Residue changes in a minibinder against a DUF4412 domain-containing protein

The target is a DUF4412 domain-containing protein from Alphaproteobacteria.

Target sequence: MTSRFLPIFRRGYEAGARRRAGAGLLLLAMSTAPGFAATPRLLPDRDASAIYQVSQPGKPEQTWRIRFDAAAGLVRATSLSGTPMPMTALLDLHSGRAQLVLPQMHALVNVPGLSGAMGQVMAMRGAHFTPLGTATIAGYRCTRYLVLRRNASGTACLTPDGFALAASGSDPHGRVSVQALSLHIGPQPAGDFEPPMGYSEVTLPPQMLASLLGQ

Starting binder: MLLIILFILALANFIDKQYKKSGNDEEAWKRLKNFAKKIKNGDDDDDTKDVLDELKRAFSFFFSFV

Backbone model:
């Protein structure tokens, strides 16, 4: 970004001629710098199903299937392996509702306190994305970014459609990483995004997670 | 998509912690129900503080990006 500031001050140049046609072309070429748009797309605009591999310090490697309905803002994430019990997360990004389905307990955990925080979190306002090049992951091209926000840094490889095919970052206990093993873009069954009936429910207090997010 | 994955992992890690402390599904569920009830009632005992600290720790990486 900084290199863009230079030309304005060459005032000096009034001279030269209007040659400028060449100079103007160079300035226009600079406008094609990668990552010039401040924030890449962070929420997918296409329906899809993906399988992710997750590595975390001190934990078994996990795999998760994530299904996404872009128009409805619905997410279903199901653990396939590496978690201590089977679980499914159901997210409604428009309302900010979240549910965690625990079949072995016949239980639903409702997390209602994220509605406003979810919107801000998903927007990642104030984050800086610096392009680092491209990669191909799970058969899709993505742009790698260095991601910087107040208290954190990490990397992510993002498609133009808003899919994250890889991401990594460090916390005090070591490196956390996520990588897509597969991505299939296409419609997802509407019934997949509904919780089971007849489960016991608990609802976490609305202010609990919001206070942790600083809302 | 990035933060969706991190949020899901934070929730999963919180549940994993409750399961490990209790050792079985039934006790893990009782622990979650008791925690939700106590927080709703405003109770501030040591068990409630421990679960709240575990929640904060599970979400610490997610909060790093928020």
């Amino acid at each position: 970004m900084t290199s863009r500031f230079l030309p304005i001050f060459r005032r000096g140049y009034e001279a030269g001629a209007r040659r400028r046609a060449g100079a103007g072309l160079l300035l226009l070429a600079m406008s094609t710098a990668p990552g010039f748009a401040a924030t890449p797309r962070l929420l997918p605009d296409r329906d899809a199903s993906a399988i992710y591999q997750v590595s975390q310090p001190g934990k078994p490697e996990q795999t998760w299937r994530i299904r996404f309905d872009a128009a409805a803002g619905l997410v279903r994430a199901t653990s396939l392996s590496g978690t201590p019990m089977p679980m499914t997360a159901l997210l409604d990004l428009h309302s900010g509702r979240a549910q965690l389905v625990l079949p072995q307990m016949h239980a639903l955990v409702n997390v209602p306190g994220l509605s406003g925080a979810m919107g801000q979190v998903m927007a990642m306002r104030g984050a800086h994305f610096t392009p680092l090049g491209t990669a191909t992951i799970a058969g899709y091209r993505c742009t790698r970014y260095l991601v910087l926000r107040r208290n954190a840094s990490g990397t992510a490889c993002l498609t133009p459609d808003g899919f994250a095919l890889a991401a990594s970052g460090s916390d005090p206990h070591g490196r956390v990483s996520v990588q897509a093993l597969s991505l299939h873009i296409g419609p997802q069954p509407a019934g997949d995004f509904e919780p089971p009936m007849g489960y016991s429910e608990v609802t976490l207090p609305p202010q609990m997670l919001a206070s942790l997010l600083g809302q | 998509m990035l933060l969706i994955i991190l949020f899901i992992l934070a929730l999963a890690n919180f549940i994993d912690k409750q399961y490990k402390k209790s050792g079985n599904d039934e006790e893990a569920w009782k622990r979650l129900k008791n925690f939700a009830k106590k927080i709703k009632n405003g109770d501030d005992d040591d068990d409630t503080k421990d679960v709240l600290d575990e929640l904060k720790r599970a979400f610490s990486f997610f909060f790093s990006f928020v």

All structures here are modeled, and every effect on binding is a prediction drawn from them, not a measurement.

Trial 1 makes binder changes I4→L, F7→I and N13→W in helix 1 and A36→L in helix 2. I4 lies against target L43, V75 and L93, F7 against L91, A98 and L114, N13 hydrogen-bonds to Q56, and A36 grazes V202, T203 and P205. Predicted binding, given these changes, drops sharply, and the starting design remains the baseline. The variant has no reliable pose, so contacts cannot explain the loss.

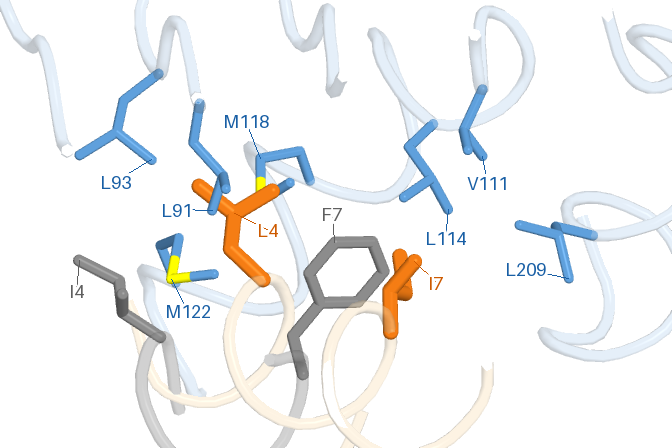
I4→L and F7→I, overlaid on the earlier pose near target L91, L93 and L114, with old side chains gray, new ones orange and target residues blue. These views use one predicted model apiece and draw its polar contacts as dashes; the text counts only contacts that most of the models share.

Trial 2 makes F62→W in helix 3, where F62 touches target V121. The prediction is essentially no change from the baseline, which stands. Tryptophan keeps V121 and reaches L213, while binder L52 loses target M208. This hydrophobic site apparently accommodates a larger ring without rewarding it.

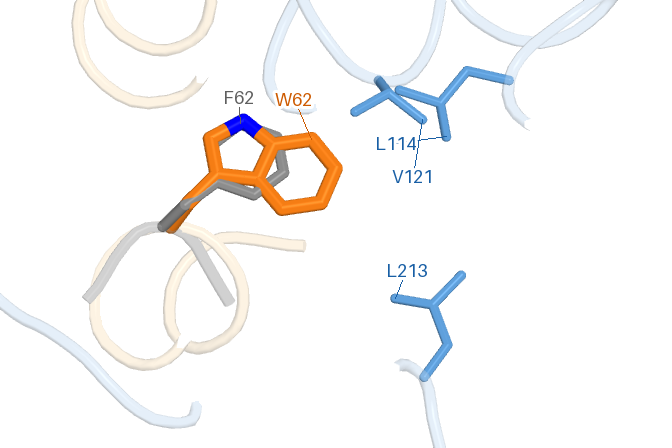
F62→W with target L114, V121 and L213.

Trial 3 pairs L2→N in helix 1 with F63→H in helix 3. L2 only brushes target L42, A156, A164 and A167, whereas F63 rests on L212 and L213. In the model the pair seems to hurt binding badly, and it is discarded. N2 meets target A167, but H63 scarcely reaches L212, and binder M1 loses target I66 and F163. Polar groups in these greasy surroundings may be the cost, though neither change is isolated.

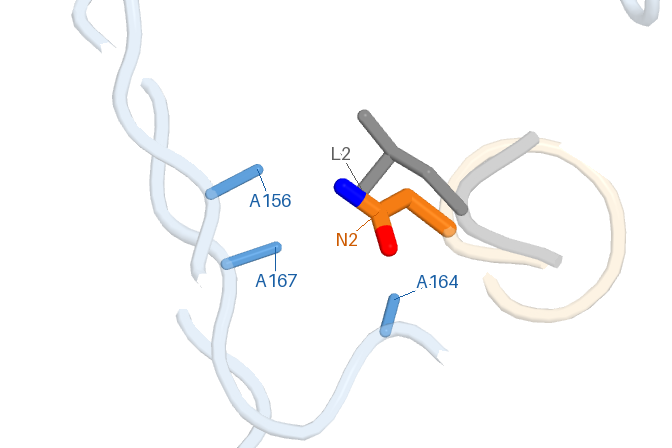
L2→N with target A156, A164 and A167.

Trial 4 makes L2→F, again replacing the leucine that lies loosely near target A164 and A167. Swapping in phenylalanine is predicted to give a stronger binder, and this becomes the baseline. The ring lies across target A167, S168, G169, V176 and V178. The small side chains at A167 to G169 probably leave a hollow on the strands that a flat ring fills better than leucine.

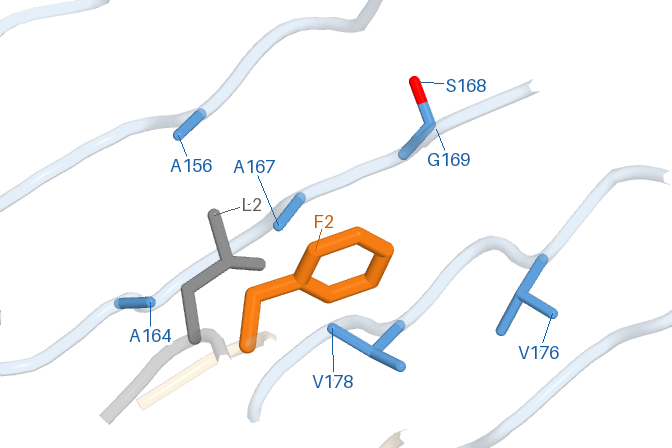
L2→F with target A167, S168, G169, V176 and V178.

Trial 5 makes L3→M in helix 1, where L3 contacts target M122 and M124. Under this change, computed binding is about the same, and leucine stays. Methionine has the same partners, suggesting that either flexible hydrophobic chain serves.

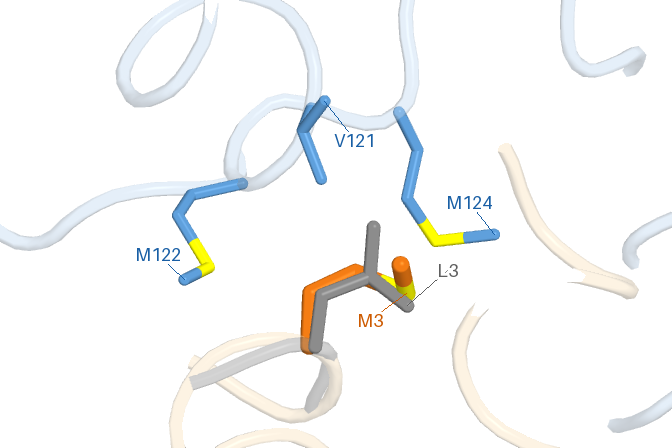
L3→M with target V121, M122 and M124.

Trial 6 combines A28→M in helix 2 with F62→R, S64→E and F65→K in helix 3. A28 skims target M105, F62 touches L114 and M122, S64 hydrogen-bonds to D171, and F65 covers A152 and G169. The predicted effect on binding is strongly negative, and the baseline holds. M28 settles against target M85 and M105, but none of the new charged residues keeps a lasting contact. Lost aromatic packing is a likely cause, and target D171 may also repel E64.

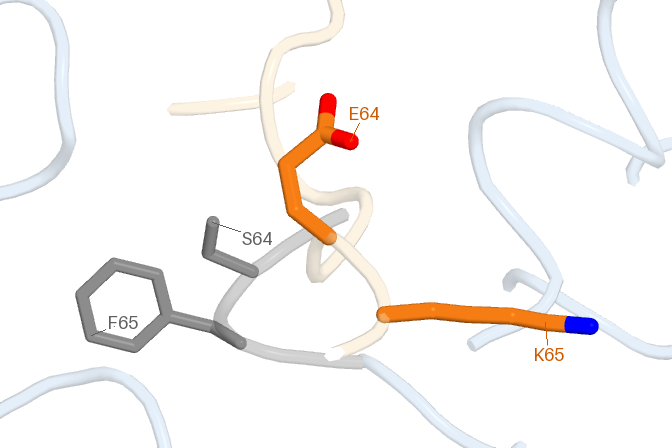
F65→K and S64→E, with the old binder overlaid on the new pose and no target residue close enough to draw.

Trial 7 makes D25→P and W29→K in helix 2. D25 touches target Q104 and M105, and W29 spans M105, A107 and S200 to V202. Modeled binding rises, and both changes enter the baseline. P25 keeps the same neighbors, while K29 gives up target S200 to V202 but hydrogen-bonds to the backbone of M105. That bond may help, as may proline, which suits the beginning of a helix, but their shares cannot be separated.

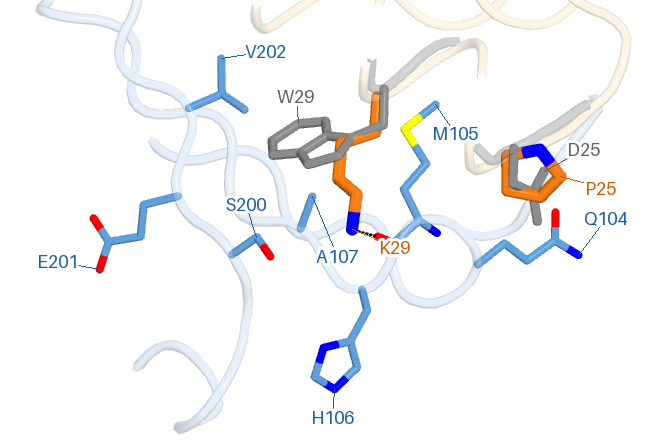
W29→K and D25→P with target Q104, M105, A107 and S200 to V202.

Trial 8 makes A28→K and L32→R in helix 2 and F61→S and F62→R in helix 3. A28 contacts target M105, L32 grazes M105, V109 and V202, F61 covers G169 to D171 and G174 to V176, and F62 touches L114 and M122. The prediction is a large regression from the baseline, which is retained. No dependable pose emerges to explain it. As in trial 6, which shares F62→R, charges replace nonpolar side chains facing a nonpolar surface, a plausible liability.

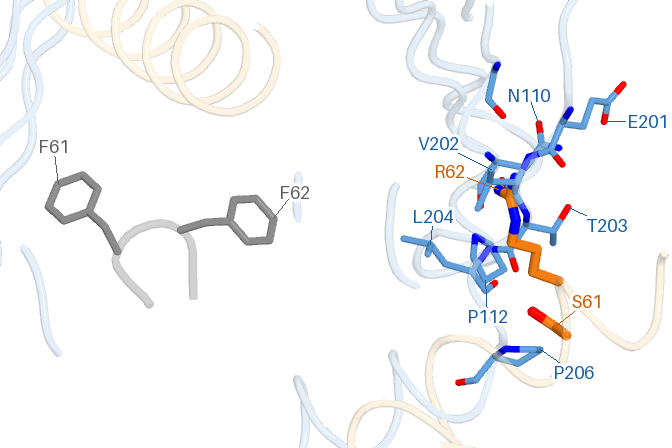
F61→S and F62→R, overlaid on the earlier pose, with target L108, N110, P112 and E201 to L204.

Trial 9 makes I4→L, I5→M, L9→I and L11→F, all in helix 1. I4 sits among target L43, V75, L93 and M122, I5 meets Y52, I66 and V178, L9 meets V54, and L11 meets V111. The set seems to hurt modeled binding and is not kept. L4 trades target L43 for L91, M5 and I9 keep their partners, and F11 adds L100 and L204. These contacts do not account for the decline, though shape may matter even among hydrophobic residues.

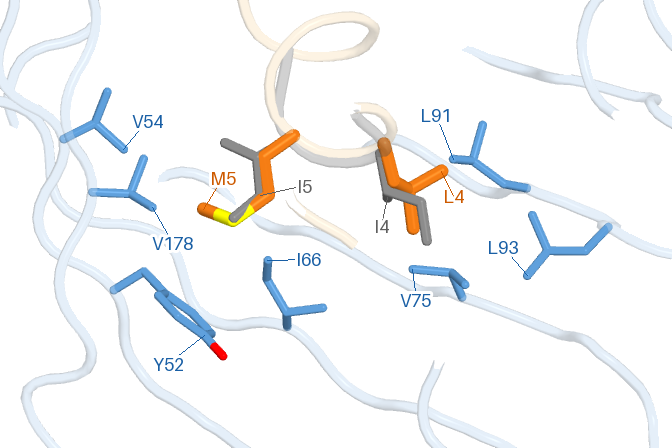
I4→L and I5→M with target Y52, I66, V75, L91, L93 and V178.

Trial 10 makes D16→T in helix 1 and L55→F, F61→I and F63→V in helix 3. D16 touches target P84, L55 touches M208 and L212, F61 covers G169 to D171 and G174 to V176, and F63 rests on L212 and L213. Swapping these in is expected to strengthen binding, and all are carried into the baseline. T16 keeps target P84 and F55 adds L209, as does binder F7, while I61 retains only G174 and R175, and V63 only L212. A closer fit against the target helix bearing L209 may be responsible, but no change can be credited individually.

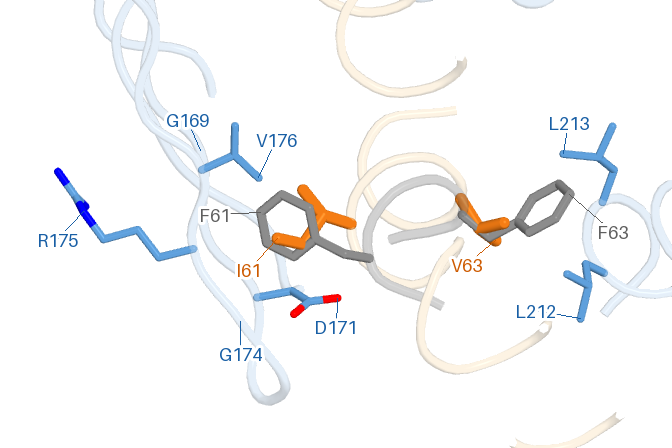
F61→I and F63→V with target G174, R175, V176, L212 and L213.

Trial 11 makes L9→K in helix 1, K29→R in helix 2, and F59→L and S64→F in helix 3. L9 touches target V54 and W64, K29 bonds to the M105 backbone, F59 lies on L209 and L212, and S64 bonds to D171. Under these changes, predicted binding is much worse, and the baseline stays. R29 behaves like the lysine, K9 exchanges target W64 for a hydrogen bond to Q56, L59 loses L209, and F64 packs around D171 without bonding. Binder M1 also loses its backbone bond to target L42. The new contacts probably cannot repay these scattered losses.

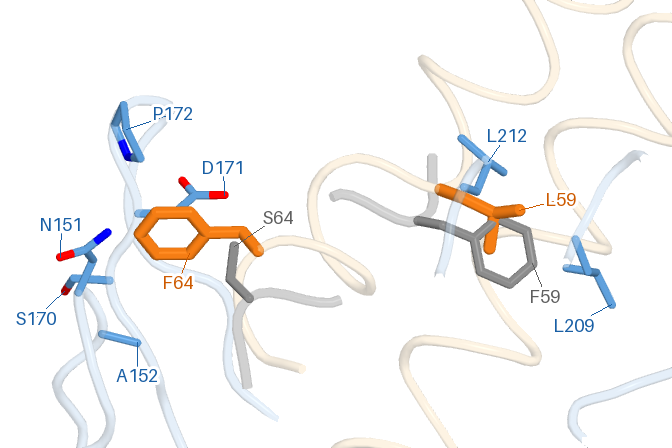
S64→F and F59→L with target N151, A152, D171, P172, L209 and L212.

Trial 12 makes F2→Y, K33→L, I61→V and F62→W, across all three helices. F2 covers target A167 to G169 and V178, K33 touches V202, I61 touches G174 and R175, and F62 touches V121 and M122. The computed effect is roughly neutral, leaving the baseline in place. Y2 adds hydrogen bonds to the backbone of target G169 and V176, L33 keeps V202, V61 trades R175 for V176, and W62 adds L114, L209 and L213. Binder S60 loses its bond to target D171. The added bonds may merely replace bonds to water.

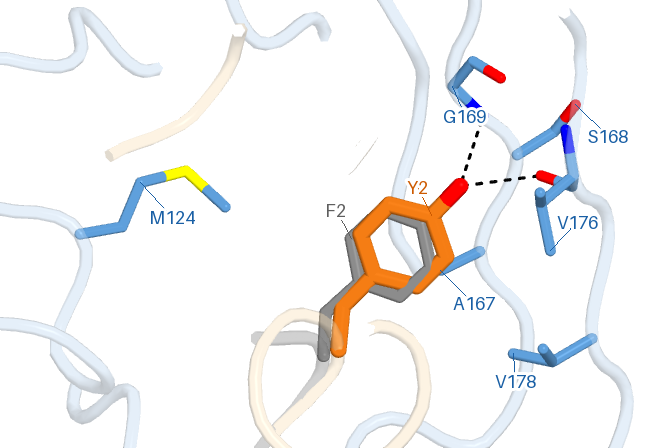
F2→Y with target A167, S168, G169, V176 and V178.

Trial 13 makes K20→Y in helix 1 and I39→V in helix 2. K20 has no persistent partner, and I39 touches target P205. Predicted binding stays about level, and neither change is adopted. Y20 reaches target P84 and V39 keeps P205, so these peripheral positions appear permissive.

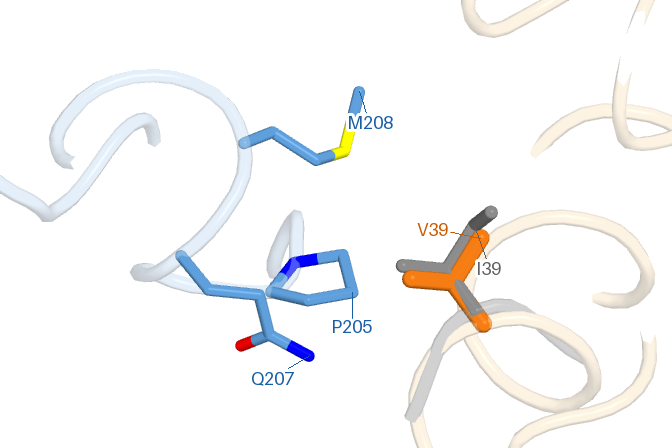
I39→V with target P205, Q207 and M208.

Trial 14 makes L6→N and I15→F in helix 1, E26→I in helix 2 and K56→D in helix 3. L6 contacts target V176, I15 contacts L100 and L102, E26 grazes M105, and K56 contacts L212. The model shows little change from the baseline, which stands. N6 loosens from target V176, F15 trades L102 for V109, I26 has no stable partner, and D56 still touches L212. Unless effects cancel, neither the hydrophobic chain at 6 nor the positive charge at 56 seems essential.

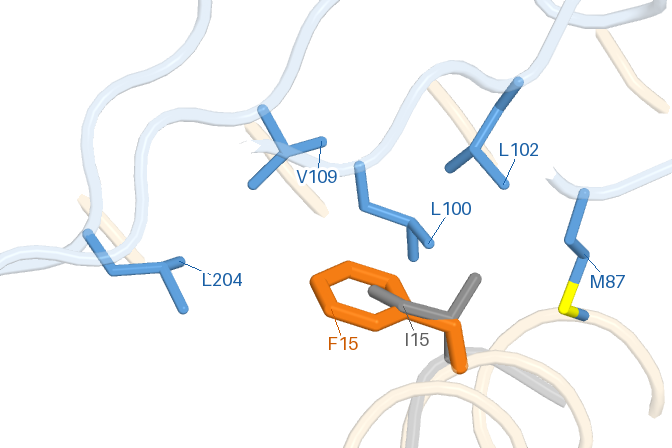
I15→F with target L100, L102 and V109.

Trial 15 makes L3→I, I4→V and L9→F in helix 1 and F55→Y in helix 3. L3 touches target M122 and M124, I4 touches L43, V75, L93 and M122, L9 touches V54 and W64, and F55 touches M208, L209 and L212. The set seems neutral for predicted binding and is left out. I3 keeps its partners, V4 retains only target V75 and L93, F9 leaves W64 for Q56, Q62 and V176, and Y55 loses L209. Gains at position 9 may offset the losses, or valine may suffice because it branches like isoleucine.

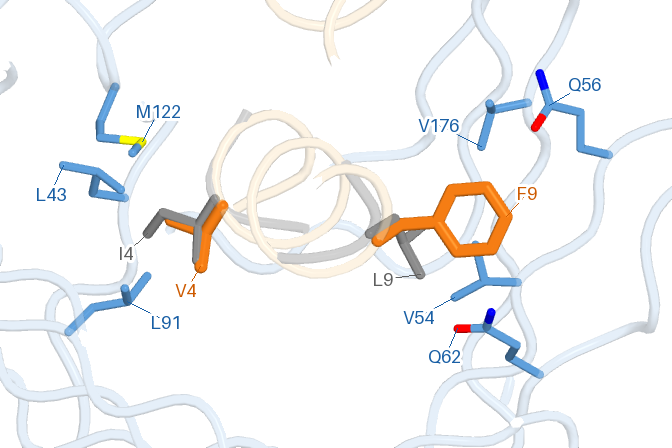
I4→V and L9→F with target L43, V54, Q56, Q62, M122 and V176.

Trial 16 makes M1→R at the N-terminus and I4→W, F7→Y and L11→I in helix 1. M1 bonds to the backbone of target L42 and nestles among P44, Y52, F68, F163 and A164. I4 keeps its place by target L43, V75, L93 and M122, F7 meets L91, A98, L114, M122 and L209, and L11 meets L100 and V111. Swapping these in is predicted to leave a weaker binder, so the baseline holds. R1 loses the backbone bond and the aromatic neighbors, W4 shifts toward target I66, Y7 bonds to the G96 backbone but loses A98 and L209, and I11 keeps its partners. Binder I5 also loses target Y52 and I66, suggesting that charge and bulk unseat this end of the helix.

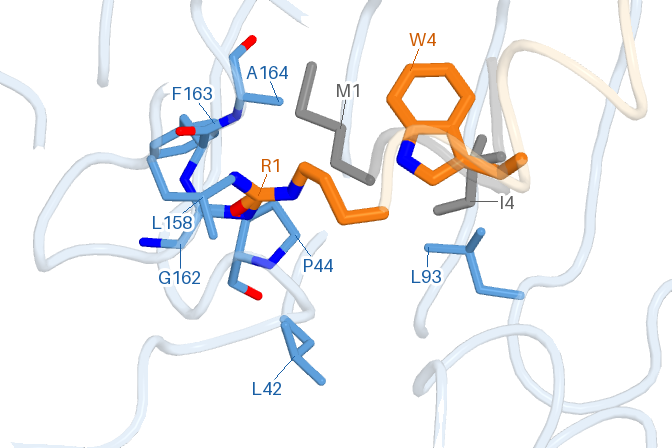
M1→R and I4→W with target L42, P44, L93, L158, F163 and A164.

Trial 17 makes A12→E in helix 1, A36→L in helix 2, and F55→M and I61→T in helix 3. A12 touches target W64, A36 brushes T203 and P205, F55 covers M208, L209 and L212, and I61 touches G174 and R175. Under these changes, modeled binding is worse, and the baseline is retained. E12 forms a salt bridge with target K59 and a hydrogen bond to Q62, and L36 packs against V202, L204 and P205. However, M55 keeps only target M208, and T61 makes only glancing contact. Weaker helix 3 packing and a charge beside target W64 may outweigh the gains.

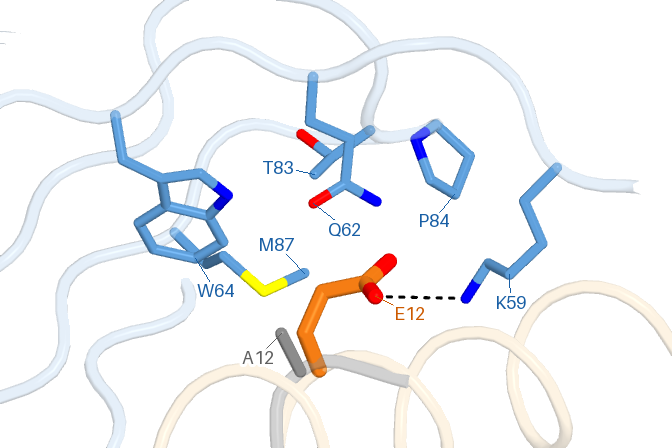
A12→E with target K59, Q62, W64, T83 and M87.

The best design is that of trial 10, carrying L2→F, D16→T, D25→P, W29→K, L55→F, F61→I and F63→V. Its interface is confidently modeled, and its predicted binding is far better than that of the starting design.

Final binder: MFLIILFILALANFITKQYKKSGNPEEAKKRLKNFAKKIKNGDDDDDTKDVLDEFKRAFSIFVSFV

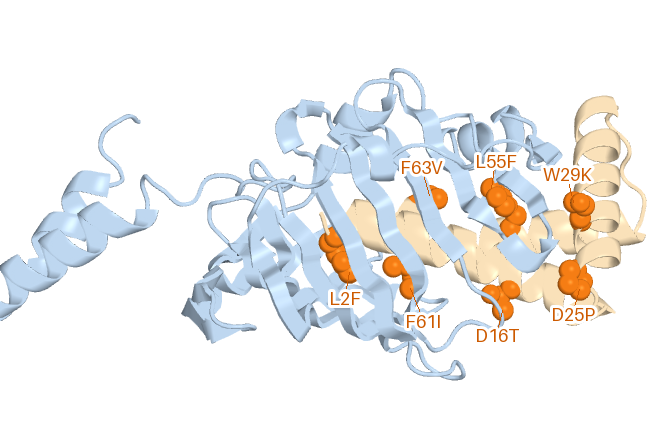
The final complex, with the target pale blue, the binder pale orange and side chains that differ from the start as orange spheres.

The predictions favor a hydrophobic helix 1 laid along the target's strands. Binder M1 supplies a backbone bond to target L42, while I4, I5, F7, I8 and L11 supply nonpolar packing. An aromatic ring at position 2, over target A167 to G169, is the only gain traced to a single change. In helix 2, the models favor P25 and K29 together beside target M105. In helix 3, they favor rings at 55 and 59 against target L209 and L212, a ring at 62 near V121 and M122, and F65 over A152. Smaller branched residues suffice at 61 and 63, and serines at 60 and 64 bond to target D171.

Mostly on the evidence of combined changes, the predictions disfavor charges at binder positions 1, 62 and 65, tryptophan at 4, and replacing F7 or S64. Extra hydrogen bonds or a salt bridge do not by themselves signal better predicted binding, particularly when hydrophobic packing is lost elsewhere.